Sequential substitutions in a minibinder against tRNA1(Val) (adenine(37)-N6)-methyltransferase from *Shewanella*

The target is tRNA1(Val) (adenine(37)-N6)-methyltransferase from *Shewanella*; the sequence used may be one domain of it: MPFTFKQFHVDDSHCGMPVSTDGVLLGAWAPLTQAKTILDIGAGSGLLSLMAAQRSEAVIQALEIDPLAAQDCQHNIDQSPWSDRITLIQADLLQWYPLAQTQAQTQFDHILCNPPYFDNGPQSQCSKRAQARHTDSLAFDQLLSAIKQLLAPTGKASLILPNASLGRFLPLLAEFKLKLSARVDITTAPNKAPQRHLLCLSHAVSSAESSEAIEAEHLSIRDASGAYSQAMVALTQAFYLKL

The starting design is a minibinder of 77 residues: MSEEVEAEFRAFEANGLQRPENFRRDLAAFLEKYGPKLTPHEDILRAITQAFPFDPRGAFRKLRRLFQKHGVLPPAR

Structures and binding effects alike are computed, the latter from a model's own judgement of the interface, and nothing here is measured.

1. The first design combines R24->Q in helix 2 of the binder with Q50->R in helix 3. The starting design has no reliably predicted placement on the target, so the earlier contacts of both residues are unknown. When R24->Q/Q50->R is applied, contact with the target should strengthen by a large margin, and this design becomes the baseline. In the model, R50 hydrogen-bonds to target Q61 and packs against A100 and T106, while Q24 lightly touches Q103. The long, polar arginine probably helps by reaching Q61, though the two substitutions are not separated.

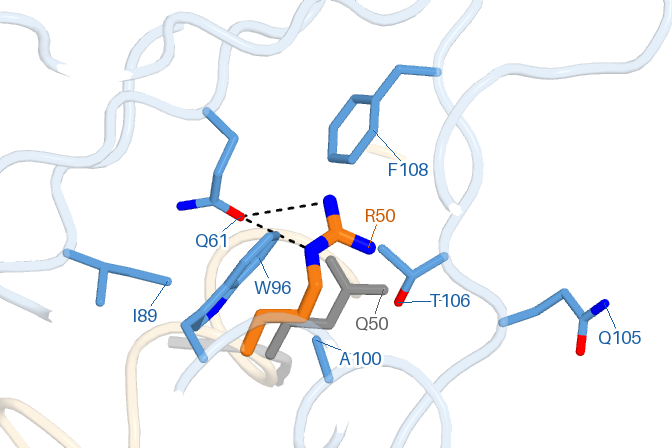
Close-up of Q50->R, with the old side chain in gray, the new one in orange and target residues, including Q61, A100 and T106, in blue. Only one of the repeated predictions is pictured each time, with dashes for its possible hydrogen bonds; a bond that most other predictions lack is treated as absent in the text.

2. The second design carries R50->E and P53->A, both in helix 3. In the baseline, R50 holds Q61 by a hydrogen bond and packs on A100 and T106; P53 makes only slight contact with Q103. In terms of binding, R50->E/P53->A is predicted to be a large step backward, and the baseline stands. The model no longer places the binder with confidence, so no new contacts can be read. Glutamate puts a negative charge where a positive one was accommodated, which may contribute, but the share of P53->A is unknown.

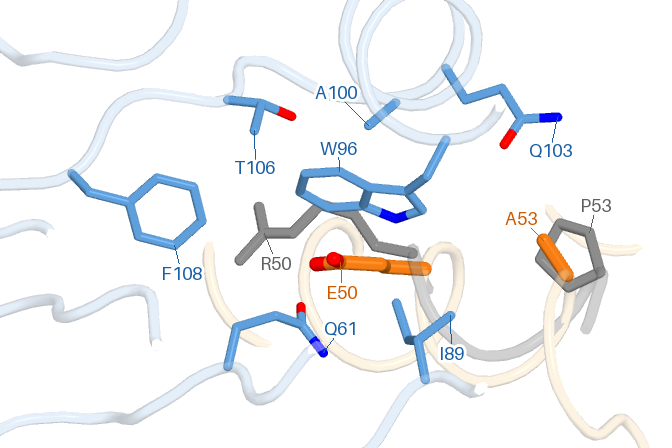
Close-up of R50->E/P53->A, laid onto the earlier design's pose, with target residues including Q61, A100, Q103 and T106.

3. The third design pairs I44->E with R50->H in helix 3. I44 packs against target V59, and R50 makes the Q61, A100 and T106 contacts already described. Benchmarked against the baseline, the I44->E/R50->H variant ranks far lower for predicted binding and is not carried forward. Its pose is too uncertain to show what either new residue touches. A charged glutamate is a poor partner for the nonpolar V59, a likely part of the loss, although R50->H changes at the same time.

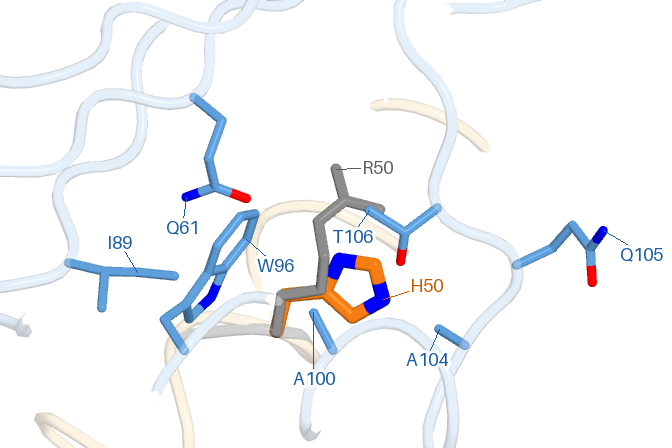
Close-up of R50->H, laid onto the earlier design's pose, with target residues including Q61, A100 and T106.

4. The fourth design has one substitution, H70->R, in helix 4. H70 has no steady contact with the target. Versus the baseline, H70->R is predicted to bind worse, by a plain rather than a large margin, and the baseline is kept. R70 finds no steady contact either, so the contacts do not explain the result.

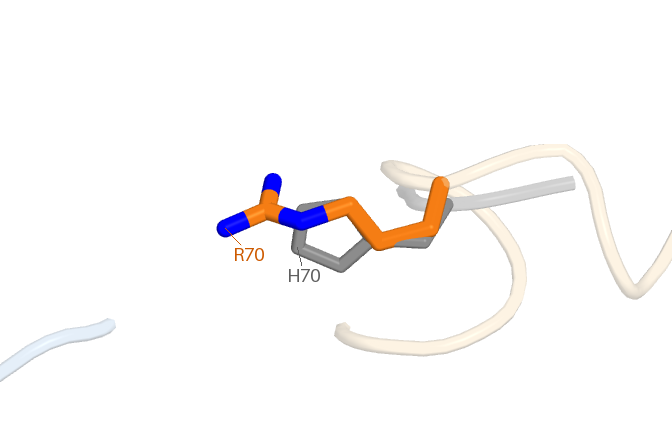
Close-up of H70->R, where no target residue is close enough to be drawn.

5. The fifth design joins I48->M to R50->Q, both in helix 3. I48 grazes target T87, while R50 bonds to Q61 and packs on A100 and T106. On the matter of I48->M/R50->Q, predicted binding suffers badly, and the baseline is unchanged. The variant has no dependable pose. Glutamine is shorter than arginine and uncharged, so it may not recover the same reach, but the effect of I48->M cannot be told apart from it.

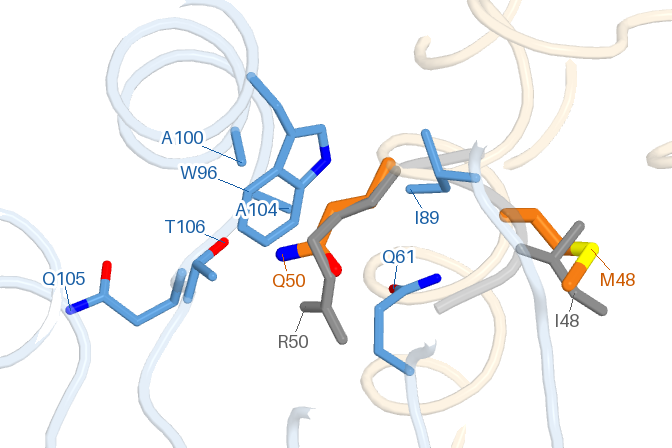
Close-up of R50->Q/I48->M, laid onto the earlier design's pose, with target residues including Q61, A100 and T106.

6. The sixth design combines I44->V and F54->M in helix 3. I44 packs on V59, and F54 sits against target I89, A91 and W96. When I44->V/F54->M is applied, contact with the target should weaken greatly, and the design is set aside. The predicted placement is lost, leaving no contacts to compare. Methionine lacks the aromatic ring that F54 presents to this largely nonpolar patch, a plausible cost, while the smaller valine may add to it.

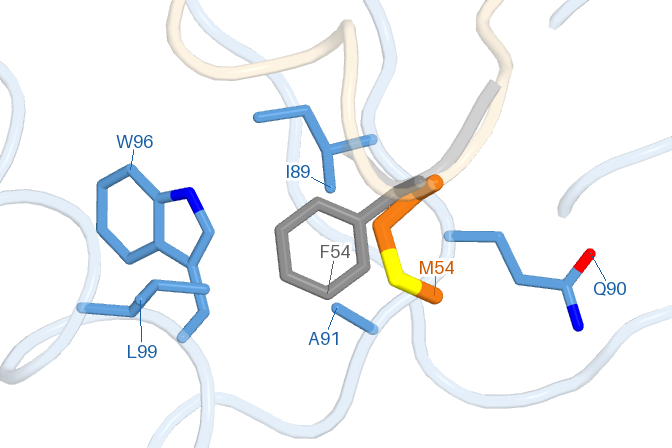
Close-up of F54->M, laid onto the earlier design's pose, with target residues I89, Q90, A91, W96 and L99.

7. The seventh design carries Q24->N in helix 2 and I44->Y in helix 3. Q24 lightly touches Q103, and I44 packs on V59. In terms of binding, Q24->N/I44->Y is predicted to be a large step backward from the baseline, which remains in place. N24 has no steady contact, whereas Y44 still packs on V59 and adds D84 and R85. The extra contacts evidently do not compensate; the bulk and polar hydroxyl of tyrosine may suit this spot poorly, but N24 also changes.

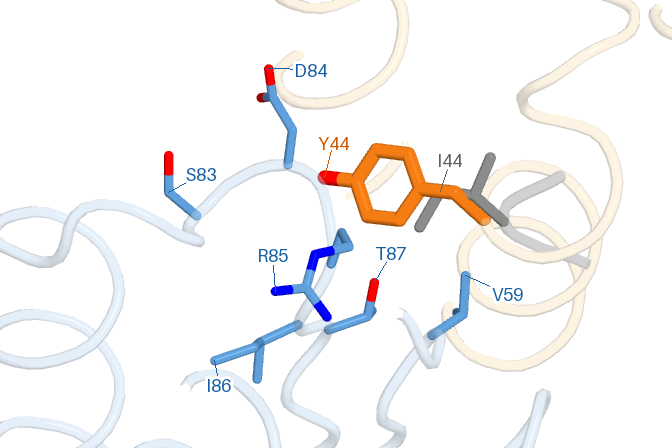
Close-up of I44->Y, with target residues including V59, D84 and R85.

8. The eighth design joins F54->Y in helix 3 to K62->R in helix 4. F54 packs on I89, A91 and W96. The side chain of K62 hydrogen-bonds to the target backbone at S83 and I86 and packs on T87. Benchmarked against the baseline, the F54->Y/K62->R variant ranks far lower for predicted binding, so neither substitution is kept. No trustworthy pose emerges. Tyrosine keeps the ring but brings a polar hydroxyl towards a mostly nonpolar patch, which may be unfavorable; K62->R could equally be responsible.

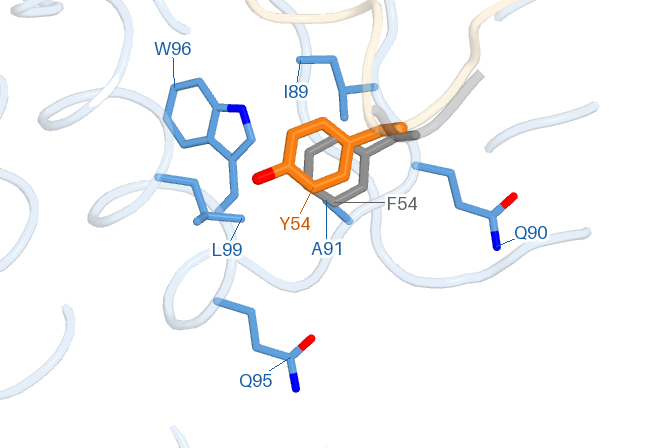
Close-up of F54->Y, with target residues including I89, A91, W96 and L99.

9. The ninth design pairs Q24->K in helix 2 with I44->A in helix 3. Q24 makes its slight contact with Q103, and I44 its packing contact with V59. Versus the baseline, Q24->K/I44->A is predicted to bind far worse, and the baseline holds. The model gives no settled placement. Alanine is much smaller than isoleucine and probably leaves V59 poorly covered, though the added charge of K24 is not ruled out.

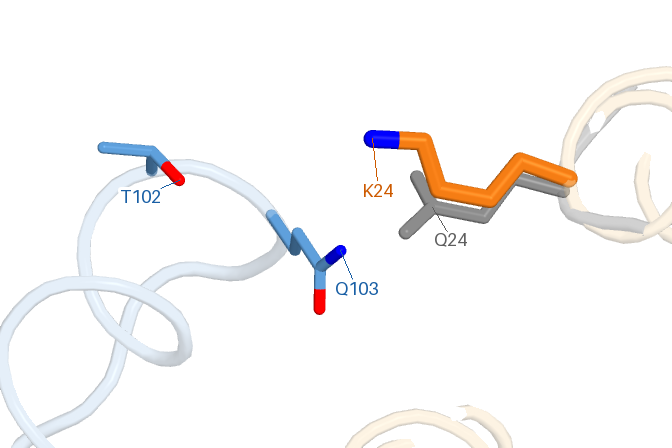
Close-up of Q24->K, laid onto the earlier design's pose, with target residues T102 and Q103.

10. The tenth design combines I44->R and R50->Q in helix 3. I44 covers V59; R50 bonds to Q61 and lies against A100 and T106. On the matter of I44->R/R50->Q, predicted binding suffers heavily, and the design is dropped. Its contacts cannot be read with confidence. Setting a charged arginine against nonpolar V59 is a likely fault, but R50->Q is altered alongside it.

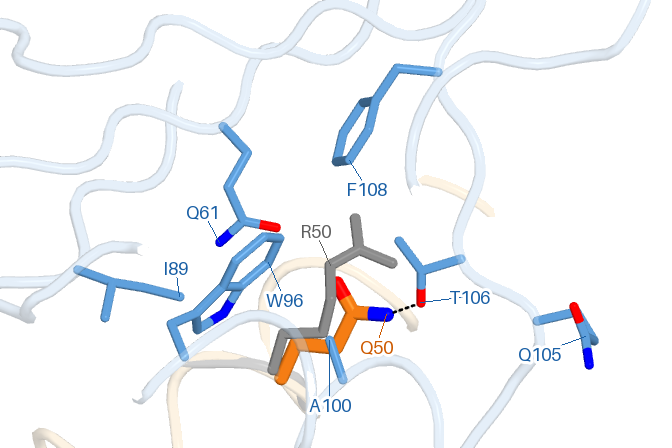
Close-up of R50->Q, with target residues including Q61, W96, A100 and T106.

11. The eleventh design makes a single substitution, R50->N. R50 bonds to Q61 and packs on A100 and T106. When R50->N is applied, contact with the target should strengthen, by a plain margin, and this design becomes the baseline. N50 hydrogen-bonds to both Q61 and T106 and packs on Q61, W96 and A100, while its own backbone bonds to W96. Nearby, R46 now packs on T106. The compact, polar asparagine probably gains by engaging two polar target residues at once.

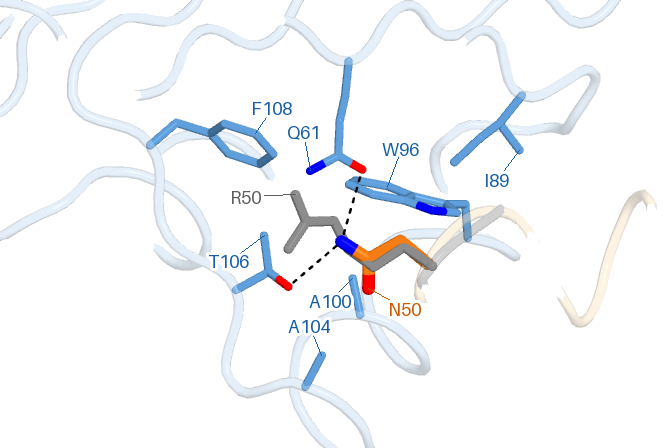
Close-up of R50->N, with target residues including Q61, W96, A100 and T106.

12. The twelfth design has only I44->Q. I44 packs on V59. In terms of binding, I44->Q is predicted to be a plain step backward from the baseline, which is retained. Q44 still packs on V59, and its side chain gains a hydrogen bond to the backbone of D84, while Q24 loses its packing on Q103. The likeliest reason is that a polar side chain is less at home than isoleucine beside V59, even with the added bond.

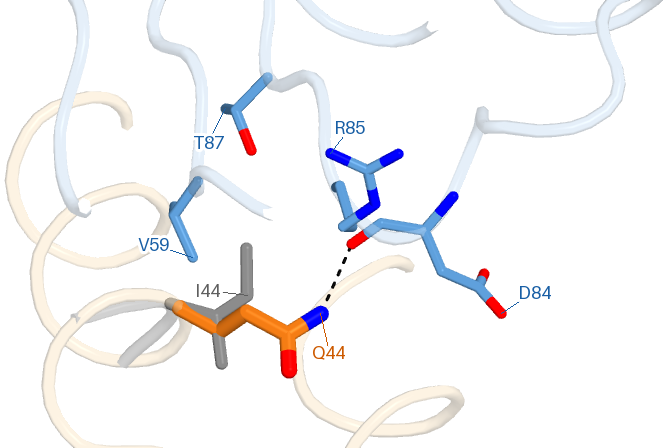
Close-up of I44->Q, with target residues V59, D84, R85 and T87.

13. The thirteenth design carries R46->E in helix 3 and K69->F in helix 4. The side chain of R46 hydrogen-bonds to the backbone of A104 and packs on A104 and T106; K69 forms a salt bridge with target D84. Benchmarked against the baseline, the R46->E/K69->F variant ranks far lower for predicted binding and is not adopted. The pose is no longer reliable. Uncharged phenylalanine cannot form the salt bridge with D84, a probable loss, but R46->E may matter as well.

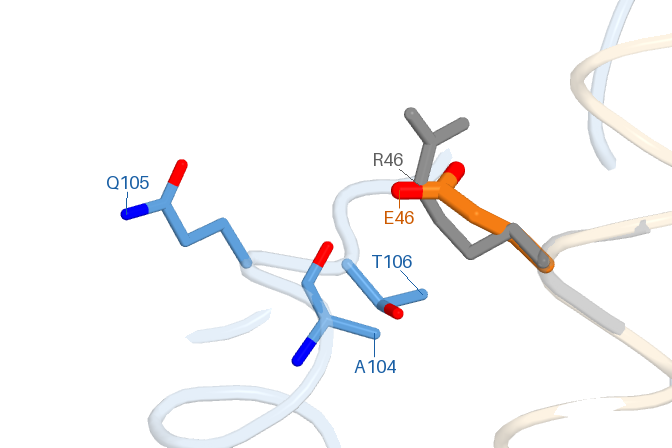
Close-up of R46->E, laid onto the earlier design's pose, with target residues A104, Q105 and T106.

14. The fourteenth design joins D43->R to R46->V in helix 3. D43 packs on target T37 and V59, and R46 makes the A104 and T106 contacts just described. Versus the baseline, D43->R/R46->V is predicted to bind far worse, and the baseline is unaltered. R43 still packs on T37 and V59 but also lies against K36; V46 only brushes A104 and T106, and Q24 loses Q103. Repulsion between the positive charges of R43 and K36 is a likely cause.

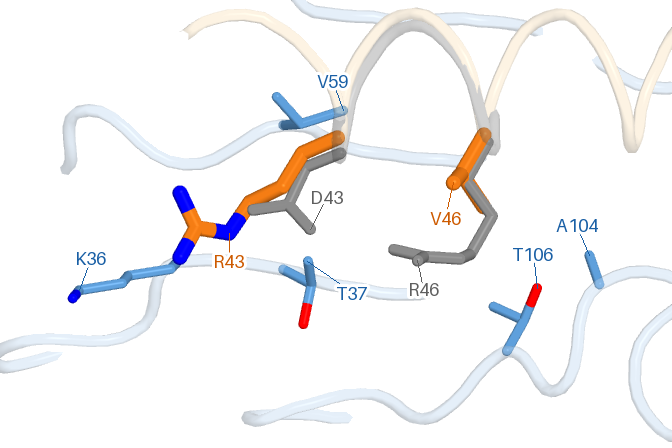
Close-up of D43->R/R46->V, with target residues K36, T37, V59, A104 and T106.

15. The fifteenth design combines D43->R with T49->I, again in helix 3. D43 packs on T37 and V59; T49 has no steady contact. On the matter of D43->R/T49->I, predicted binding suffers severely, and the design goes no further. R43 again sits close to K36, and I49 finds no steady partner. Contacts are also lost between Q24 and Q103, I44 and V59, and N50 and A100. The same clash of like charges is the simplest inference.

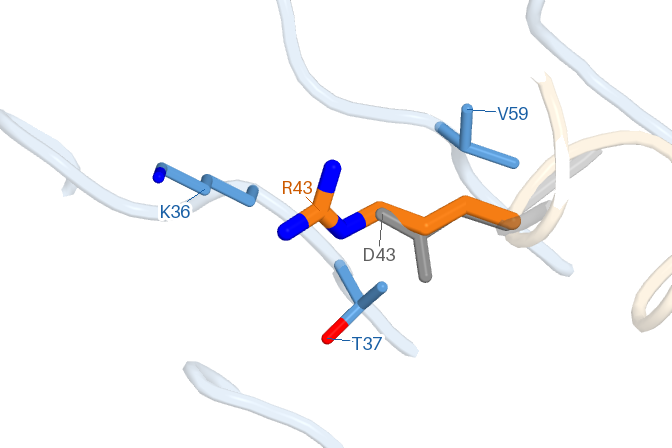
Close-up of D43->R, with target residues K36, T37 and V59.

16. The sixteenth design pairs R46->V with T49->I, leaving D43 in place. R46 bonds to the backbone of A104 and packs on A104 and T106, while T49 has no steady contact. When R46->V/T49->I is applied, contact with the target should strengthen, by a plain margin, and this design becomes the baseline. V46 lightly touches Q61, A104 and T106, and I49 lightly touches Q103, but the R46 bond and the packing of Q24 on Q103 are gone. These contacts do not clearly explain the gain, nor is it divided between the two substitutions.

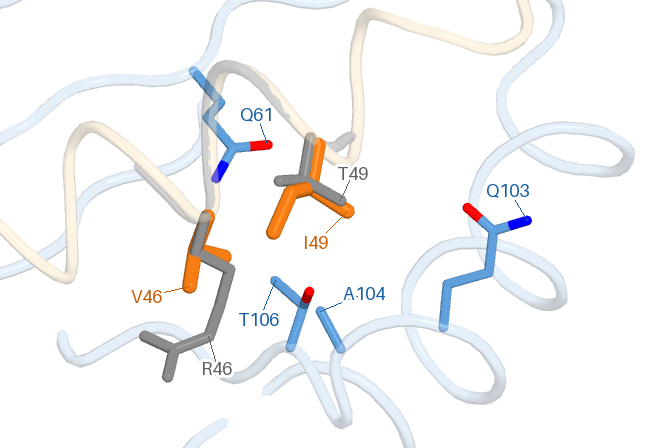
Close-up of R46->V/T49->I, with target residues Q61, Q103, A104 and T106.

17. The seventeenth design carries A51->Q and F54->L in helix 3. A51 packs on I89; F54 packs on I89, A91, W96 and L99. In terms of binding, A51->Q/F54->L is predicted to be a large step backward from the baseline, which stays as it was. Q51 touches T87 as well as I89, whereas L54 keeps A91, W96 and L99 but loses I89. Leucine's smaller, non-aromatic side chain probably covers the patch less well, though A51->Q may share the blame.

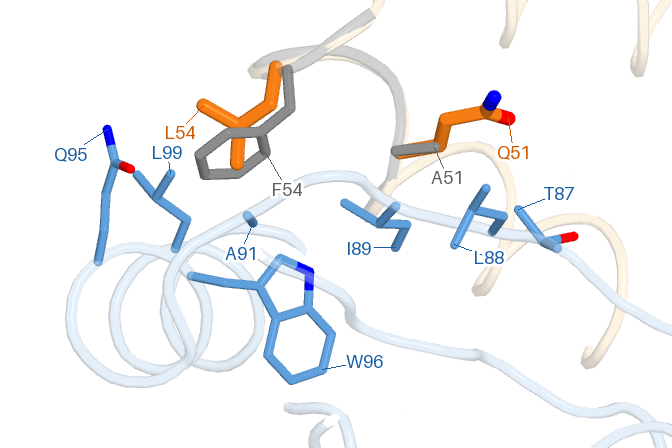
Close-up of F54->L/A51->Q, with target residues including T87, I89, A91, W96 and L99.

The best design overall is the sixteenth, which is predicted to bind far better than the starting design. It differs from the start by R24->Q, R46->V, T49->I and Q50->N: MSEEVEAEFRAFEANGLQRPENFQRDLAAFLEKYGPKLTPHEDILVAIINAFPFDPRGAFRKLRRLFQKHGVLPPAR

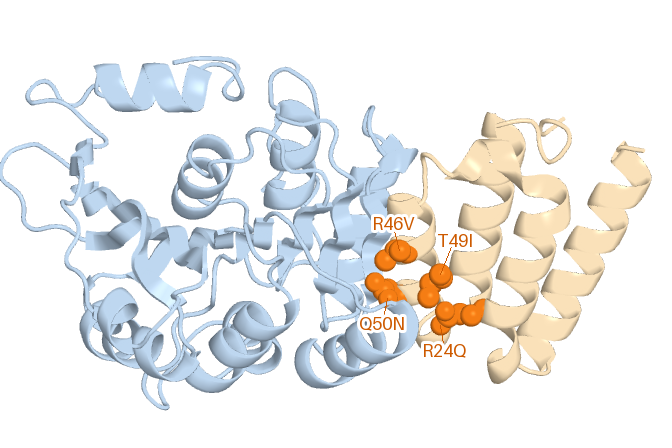
The whole final complex, with the target in pale blue, the binder in pale orange and the side chains that differ from the start as orange spheres.

Taken together, the predictions favor a binder that meets this target mainly through helix 3, with support from helix 4. Position 44 should be nonpolar and close to isoleucine in size, to cover V59: glutamine alone is predicted to be worse, and valine, alanine, tyrosine and charged residues all fail in combinations. Position 54 favors phenylalanine against I89, A91, W96 and L99; methionine, tyrosine and leucine all accompany large losses, though never alone. Position 50 favors a compact, polar asparagine that can bond to Q61 and T106, the clearest single gain. A small alanine is retained at position 51 beside I89, and another at position 47, untested, packs on Q61 and T87.

Charge needs care at the edges. Position 43 should avoid a positive side chain near K36, since both designs with arginine there fall far behind. Lysine is favored at position 69 to pair with D84, and at position 62 to bond to the backbone of S83 and I86, although each was replaced only alongside another substitution. Valine at 46 and isoleucine at 49 are favored as a pair, for reasons the contacts leave open. Extra contacts alone are no guide: tyrosine and glutamine at position 44 both add some, yet the designs carrying them are predicted to bind worse.